Engineer: The target is an SRPBCC family protein from Paracoccus: MKFSTRQDTDLPADALFAAVSDFPRMERILLRRGASLRRLDGQVEPGPGLAWQIGFDWRGKARELQLKVTSWQPPERLGFSGMSELFNIVLTATVVALSPGKSRLIFEAEVQPRGMKARLMLQTARLGKTQLDQKFALAVGDFIQKLAADAA

The starting design is a 75-residue minibinder: MSETEKLLKRLLRKWDEFMKEFDEEERKFSPDHDSSSDSGYIRLFMSILSILDYAEETYDALMKMEEEEKKKKKK

In silico complex, binder last:
């Protein structure tokens, strides 16, 4: 099950990429909100192999997600793989320079089942795909709008 | 409207309610939240997790409805 959105913004491409790849900031935000966070790698520099175990109480349930950076091509491309009990998720951020002061984020998420039960869950979830697409695009759009507002 | 459509609308409303509660809690922890992009980062992360939860909850709710239908036919 795949989600994709394109969001244009008044940020240079390198600034947009730096924002979407600001892992220390995301770590601080998650910790402040009560997530547990553990680095799974010993890597210092950004790039493929950076990995986290993330624990978060979500809607009254304890959730675990393992995230790993799978591609790192600044200022243009960042990819992750995620793993939960039931699903794998592939995240892709592609940054396109439109002009010196404008850029486009192409953000994609693909949810993959880790077994037959998870396949049935995704088949069932397709009944709400249009609404899920809208929520995904709104979340990315809100993120981009707030980044641009902070830079202005 | 079918029972499945009613279920899907209920689950989507629960998502919206949670995101609203999450935003209200964020304001408590950061009362001087200055249109900061911090809320955008966490909402994006939470939206991805919500997709996974929606898939699981929709399936579990439909399976529960089917079990209740079987129990009614046995009675």
């Amino acid at each position: 099950m795949k989600f994709s959105t394109r969001q244009d913004t008044d940020l240079p491409a390198d600034a947009l990429f730096a924002a979407v790849s600001d892992f220390p900031r995301m770590e601080r935000i998650l910790l402040r909100r009560g997530a547990s966070l553990r680095r799974l790698d010993g890597q210092v520099e950004p790039g493929p192999g950076l990995a986290w175990q993330i624990g978060f109480d979500w809607r009254g349930k304890a959730r675990e997600l393992q995230l790993k950076v799978t591609s790192w091509q600044p200022p243009e491309r960042l990819g992750f793989s995620g793993m939960s009990e039931l699903f794998n998720i592939v995240l892709t951020a592609t940054v396109v320079a439109l002009s010196p002061g404008k850029s486009r984020l192409i953000f994609e998420a693909e949810v993959q089942p880790r077994g037959m039960k998870a396949r049935l869950m995704l088949q069932t979830a397709r009944l709400g795909k249009t609404q899920l697409d809208q929520k995904f695009a709104l979340a990315v759009g809100d993120f981009i709008q707030k980044l641009a507002a902070d830079a202005a | 409207m079918s029972e499945t459509e009613k279920l899907l609308k209920r689950l989507l409303r629960k998502w919206d309610e949670f995101m609203k509660e999450f935003d209200e809690e964020e304001r408590k922890f950061s009362p001087d939240h200055d249109s900061s992009s911090d809320s955008g980062y966490i909402r994006l992360f939470m939206s991805i997790l919500s997709i996974l939860d929606y898939a699981e909850e929709t399936y579990d709710a439909l399976m529960k409805m089917e079990e209740e239908e079987k129990k009614k036919k046995k009675k």

What is the site like?

Analyst: The binder's second helix lies against hydrophobic target residues, including Ile29, Trp58, Phe87 and Phe143, bordered by arginines and lysines. Its first helix adds contacts alongside. All structures and binding outcomes here are computed, and none is measured.

Engineer: The first candidate is D34F, at a loop aspartate with no steady target contact. What happens?

Analyst: The predicted effect is neutral, so the parent sequence stays. The phenylalanine finds no lasting partner either.

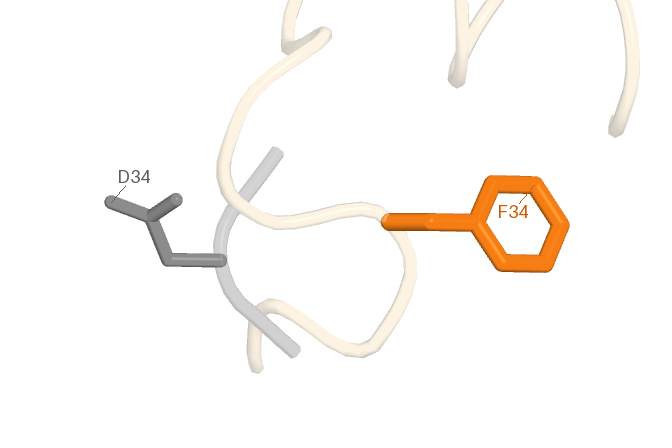
D34F, with no target residue near enough to draw; close-ups show old side chains gray, new ones orange and target residues blue. Throughout, dashed lines are the polar contacts of just the one model drawn; the discussion ignores those that don't recur across predictions.

Engineer: In the second helix, Asp53 packs on target Trp58 and pairs with target Arg63. What about D53F?

Analyst: It is expected to be a weaker binder and is dropped. The ring rests on target Trp58, Arg63 and Ser84, which probably cannot replace the salt bridge.

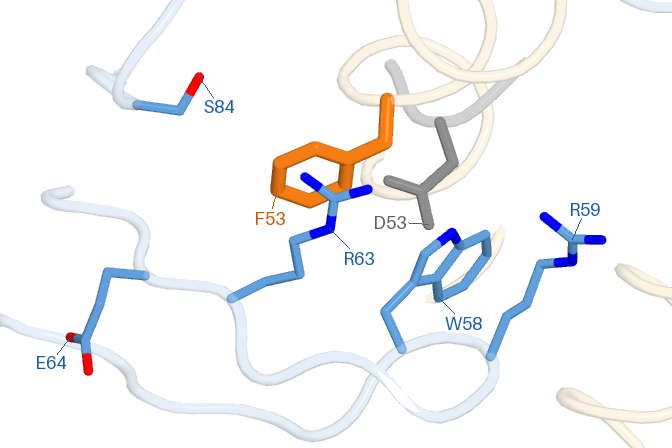
D53F beside target Trp58, Arg63 and Ser84.

Engineer: And L11F/Y59F? Leu11 has no steady contact, while Tyr59 lies on target Lys117, Leu120 and Met121.

Analyst: The predicted effect is negative, and the parent sequence stands. Phe59 keeps those partners and Phe11 grazes target Gly128, so the contacts offer no clear explanation.

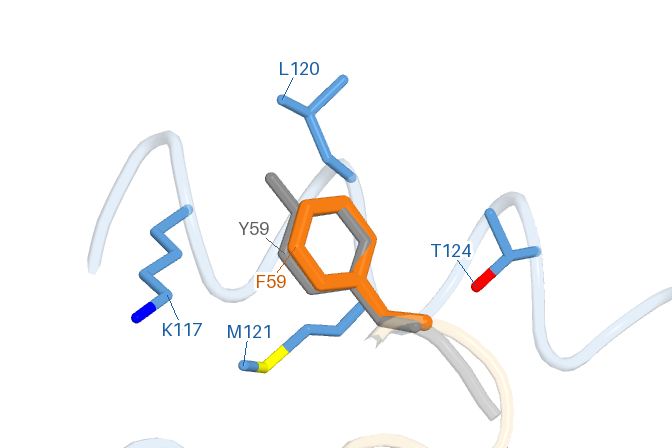
Y59F with target Lys117, Leu120 and Met121.

Engineer: Asp38 forms salt bridges with target Arg25 and Arg32 and touches target Ile29. How does D38N fare?

Analyst: A weaker binder is expected, so it is discarded. Asparagine still touches Ile29 and hydrogen-bonds to Arg25, but loses the salt bridges. With shape nearly unchanged, charge is the likely cause.

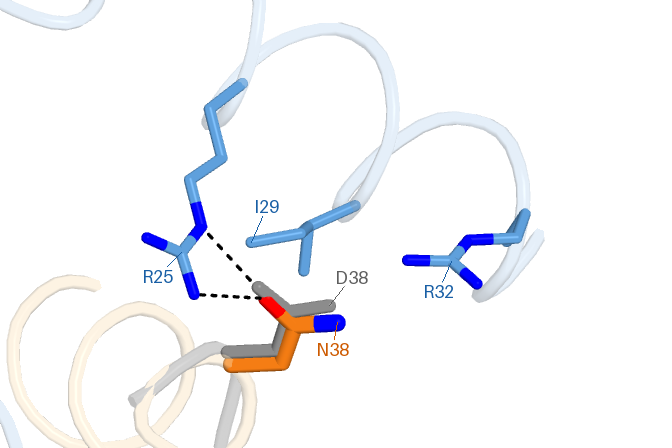
D38N near target Arg25, Ile29 and Arg32.

Engineer: What does E25P do to the first helix, where Glu25 pairs with target Arg33?

Analyst: Predicted binding is about the same, and the parent sequence remains. Proline makes no steady contact, suggesting this salt bridge is dispensable.

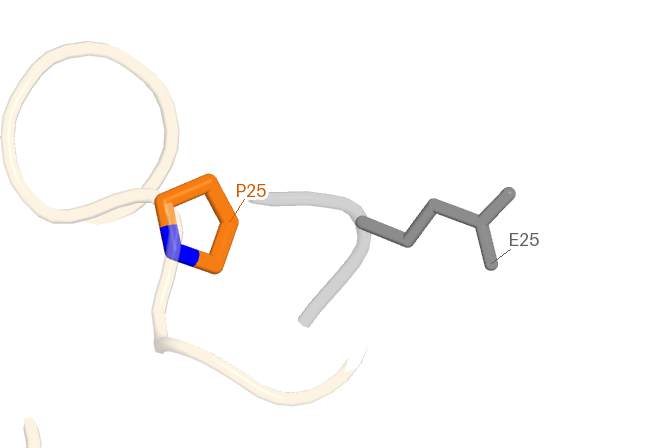
E25P, with no target residue close enough to show.

Engineer: Next is F29L/L44I/E57Q. Phe29 brushes target Arg33, Leu44 packs on target Ala139, Val140 and Phe143, and Glu57 pairs with target Arg59.

Analyst: This candidate is expected to be a weaker binder and is set aside. Leu29 still brushes Arg33, Ile44 trades Ala139 for target Phe107, and Gln57 only grazes Arg59. The lost charge pair may matter, but the edits cannot be separated.

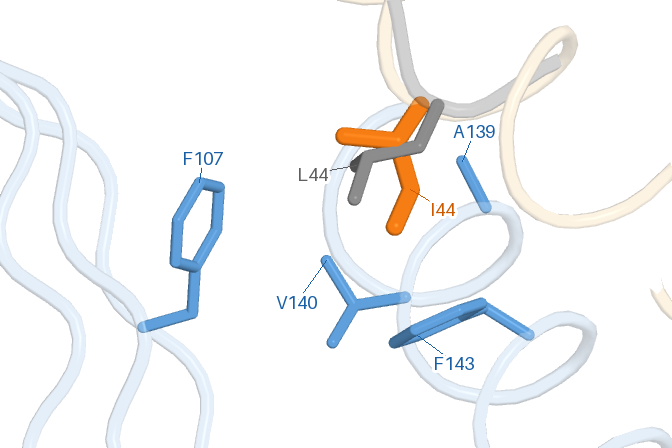
L44I among target Phe107, Ala139, Val140 and Phe143.

Engineer: How about F22Y/R43Q? Phe22 rests on target Arg33, and Arg43 skims target Ala139 and Asp142.

Analyst: The predicted effect is negative, so neither is kept. Tyr22 lies against target Arg59 instead, while Gln43 stays in light contact. The first helix's contacts shift, perhaps unfavorably.

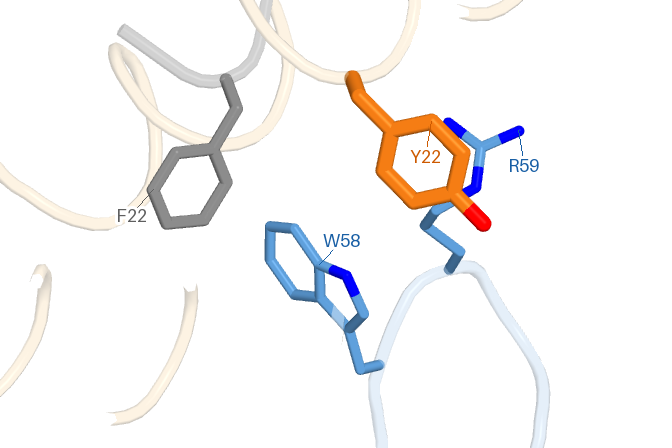
F22Y with target Trp58 and Arg59.

Engineer: R43N/F45W changes that arginine too, along with Phe45, which sits against target Met26, Leu30, Ile54 and Leu65. The result?

Analyst: The pair is expected to give a weaker binder and is left behind. Asn43 hydrogen-bonds to target Asp142, and Trp45 exchanges Met26 for target Phe56. The larger ring may fit poorly, or losing the arginine may be costly.

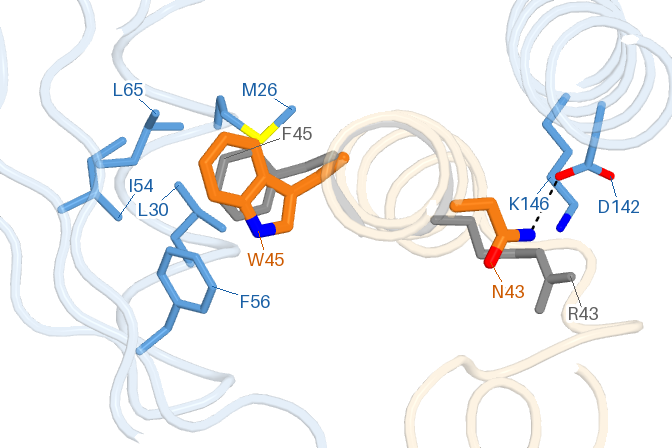
R43N/F45W with target Met26, Leu30, Phe56 and Asp142.

Engineer: Asp16 makes a salt bridge with target Lys135. What follows from D16G?

Analyst: Its predicted effect is negative, leaving the parent sequence in place. Glycine loses the bridge and tends to loosen helices, and either could contribute.

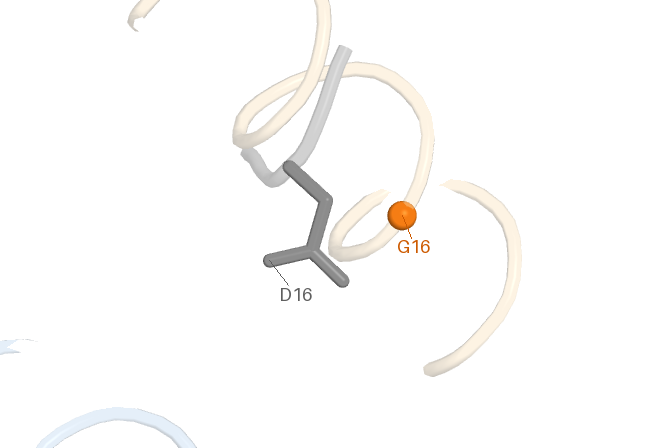
D16G, with no target residue within drawing range.

Engineer: And L62T, where the leucine packs on target Thr124?

Analyst: Little changes in predicted binding, and the edit is not adopted. Threonine only grazes Thr124, so close packing here seems optional.

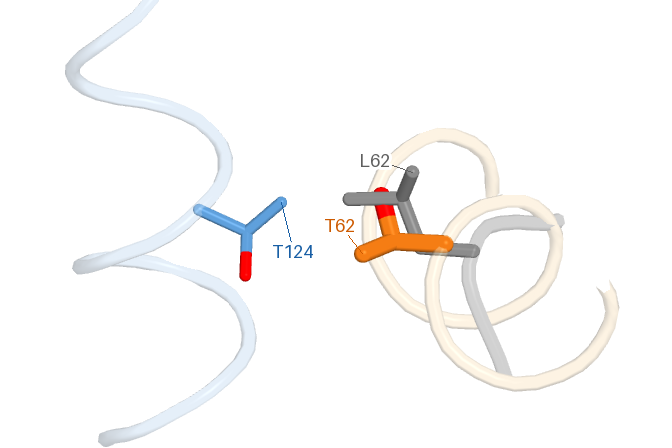
L62T next to target Thr124.

Engineer: Consider F29V/Y41F. Phe29 brushes target Arg33. Tyr41 hydrogen-bonds to the target's Ala19 backbone and packs on its Ala19, Arg25, Met26, Ile29, Phe143 and Leu147.

Analyst: This is expected to be a stronger binder and becomes the parent sequence. Val29 has no steady contact, while Phe41 nestles among target Met26, Ile29, Leu30 and Phe143. That greasy pocket may prefer a ring without a hydroxyl, though neither edit is isolated.

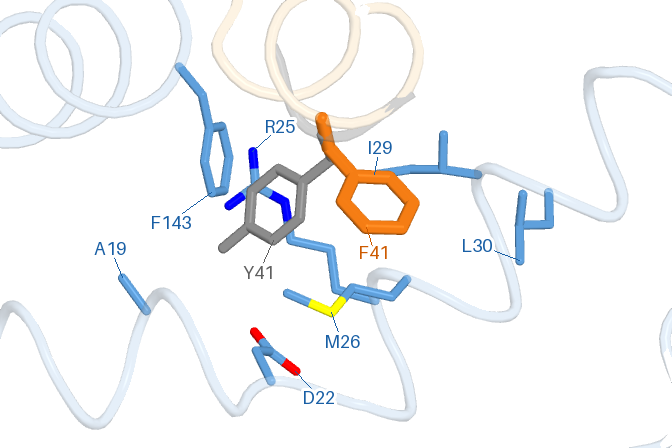
Y41F among target Ala19, Met26, Ile29, Leu30 and Phe143.

Engineer: What about S36W/I51W/T58H? Ser36 skims target Lys146 and Asp150, Ile51 packs on target Phe3, and Thr58 on target Thr124.

Analyst: The predicted effect is strongly negative, and all are rejected. No reliable bound arrangement emerges, so the new contacts are unknown. Every replacement is larger, making crowding plausible.

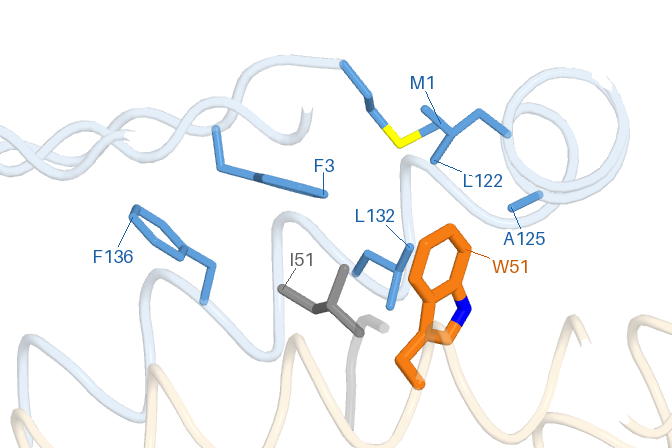
I51W with target Phe3, Leu132 and Phe136.

Engineer: Now D34G/F41W. Asp34's backbone currently hydrogen-bonds to target Lys146, and Phe41 lies on target Met26, Ile29, Leu30 and Phe143.

Analyst: A weaker binder is expected, so the parent sequence holds. Gly34 loses the bond, and Trp41 reaches target Val20 instead of Leu30. A floppier loop or an oversized ring could be responsible.

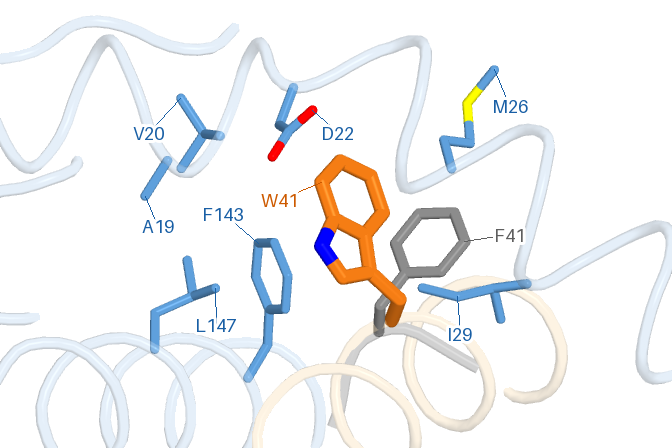
F41W near target Val20, Met26, Ile29 and Phe143.

Engineer: How does E25D/S37A/S47T compare? Glu25 now has no steady contact, and Ser47 grazes target Ala139. Ser37 hydrogen-bonds to target Arg25 and Asp150 and packs on target Lys146 and Leu147.

Analyst: The predicted effect is positive, and all three join the parent sequence. Asp25 has no steady partner. Ala37 gives up the side-chain hydrogen bonds but keeps the packing and a backbone bond to Asp150. Thr47 packs on target Lys135 and Ala139. Its added methyl may help, as may alanine's preference for helices.

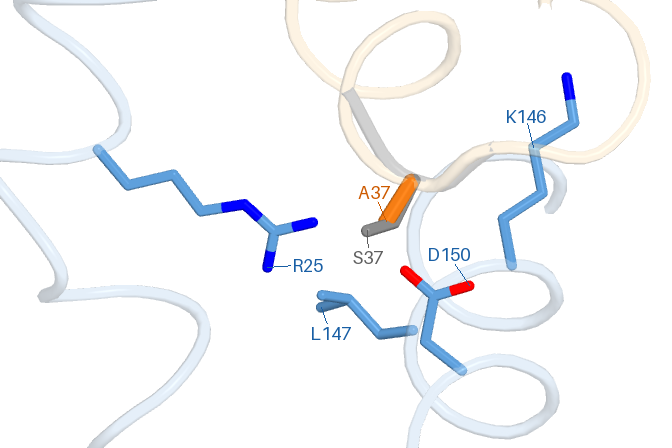
S37A with target Arg25, Lys146, Leu147 and Asp150.

Engineer: And T58A, at the threonine resting on target Thr124?

Analyst: It is expected to be a stronger binder and is carried forward. Alanine only brushes Thr124, while binder Ile51 gains contact with target Phe136. A small, helix-friendly residue may let the helix seat better.

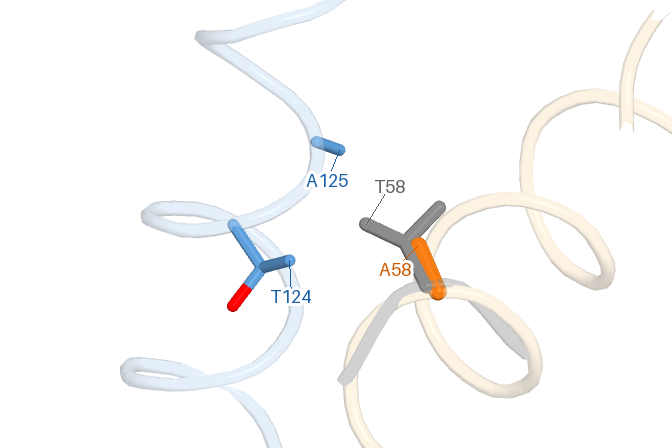
T58A beside target Thr124 and Ala125.

Engineer: What of L11H/L12D/G40A? Leu11 lacks steady contact, Leu12 packs on target Gln131 and Lys135, and Gly40 skims target Asp142, Phe143 and Lys146.

Analyst: A much weaker binder is expected, so the parent sequence is retained. His11 finds no steady partner, Asp12 just grazes Gln131, and Ala40 presses on Asp142 and Phe143. Binder Asp16 also loses its bridge to Lys135. Polar replacements may unsettle the first helix, or the new methyl may crowd the second.

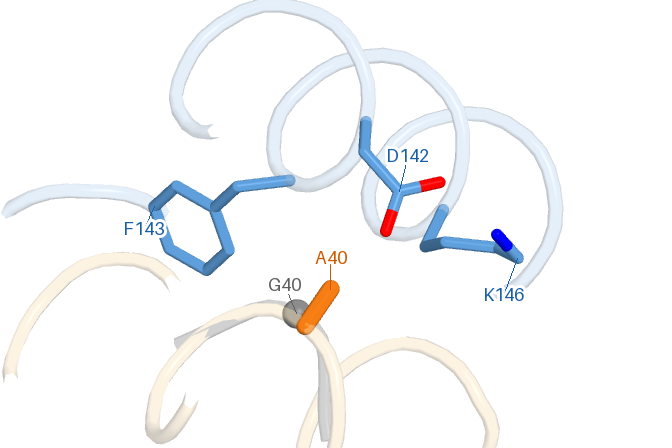
G40A against target Asp142, Phe143 and Lys146.

Engineer: Which design comes out best?

Analyst: The one carrying E25D/F29V/S37A/Y41F/S47T/T58A, which is expected to be a much stronger binder than the start and has a confidently predicted interface: MSETEKLLKRLLRKWDEFMKEFDEDERKVSPDHDSSADSGFIRLFMTILSILDYAEEAYDALMKMEEEEKKKKKK

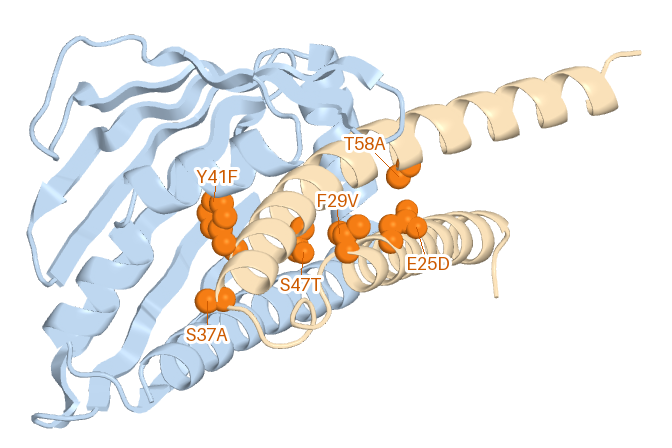
The final complex, with the target pale blue, the binder pale orange and changed side chains as orange spheres.

Engineer: So what does this target want from a binder?

Analyst: The predictions favor a hydrophobic face on the second helix, formed by binder Phe41, Leu44, Phe45, Leu49, Ile51 and Leu52, with Leu12, Trp15 and Phe18 alongside. Around it they favor acids facing the target's positive charges: Asp16 for Lys135, Asp38 for Arg25 and Arg32, and Asp53 for Arg63. Alanine is favored at binder position 58. Phe41, Ala37 and Thr47 also look suitable, though each arrives with other edits.

The predictions argue against removing those acids and, less certainly because the edits are combined, against tryptophan at binder positions 41, 45 or 51 and polar replacements for Leu11 and Leu12.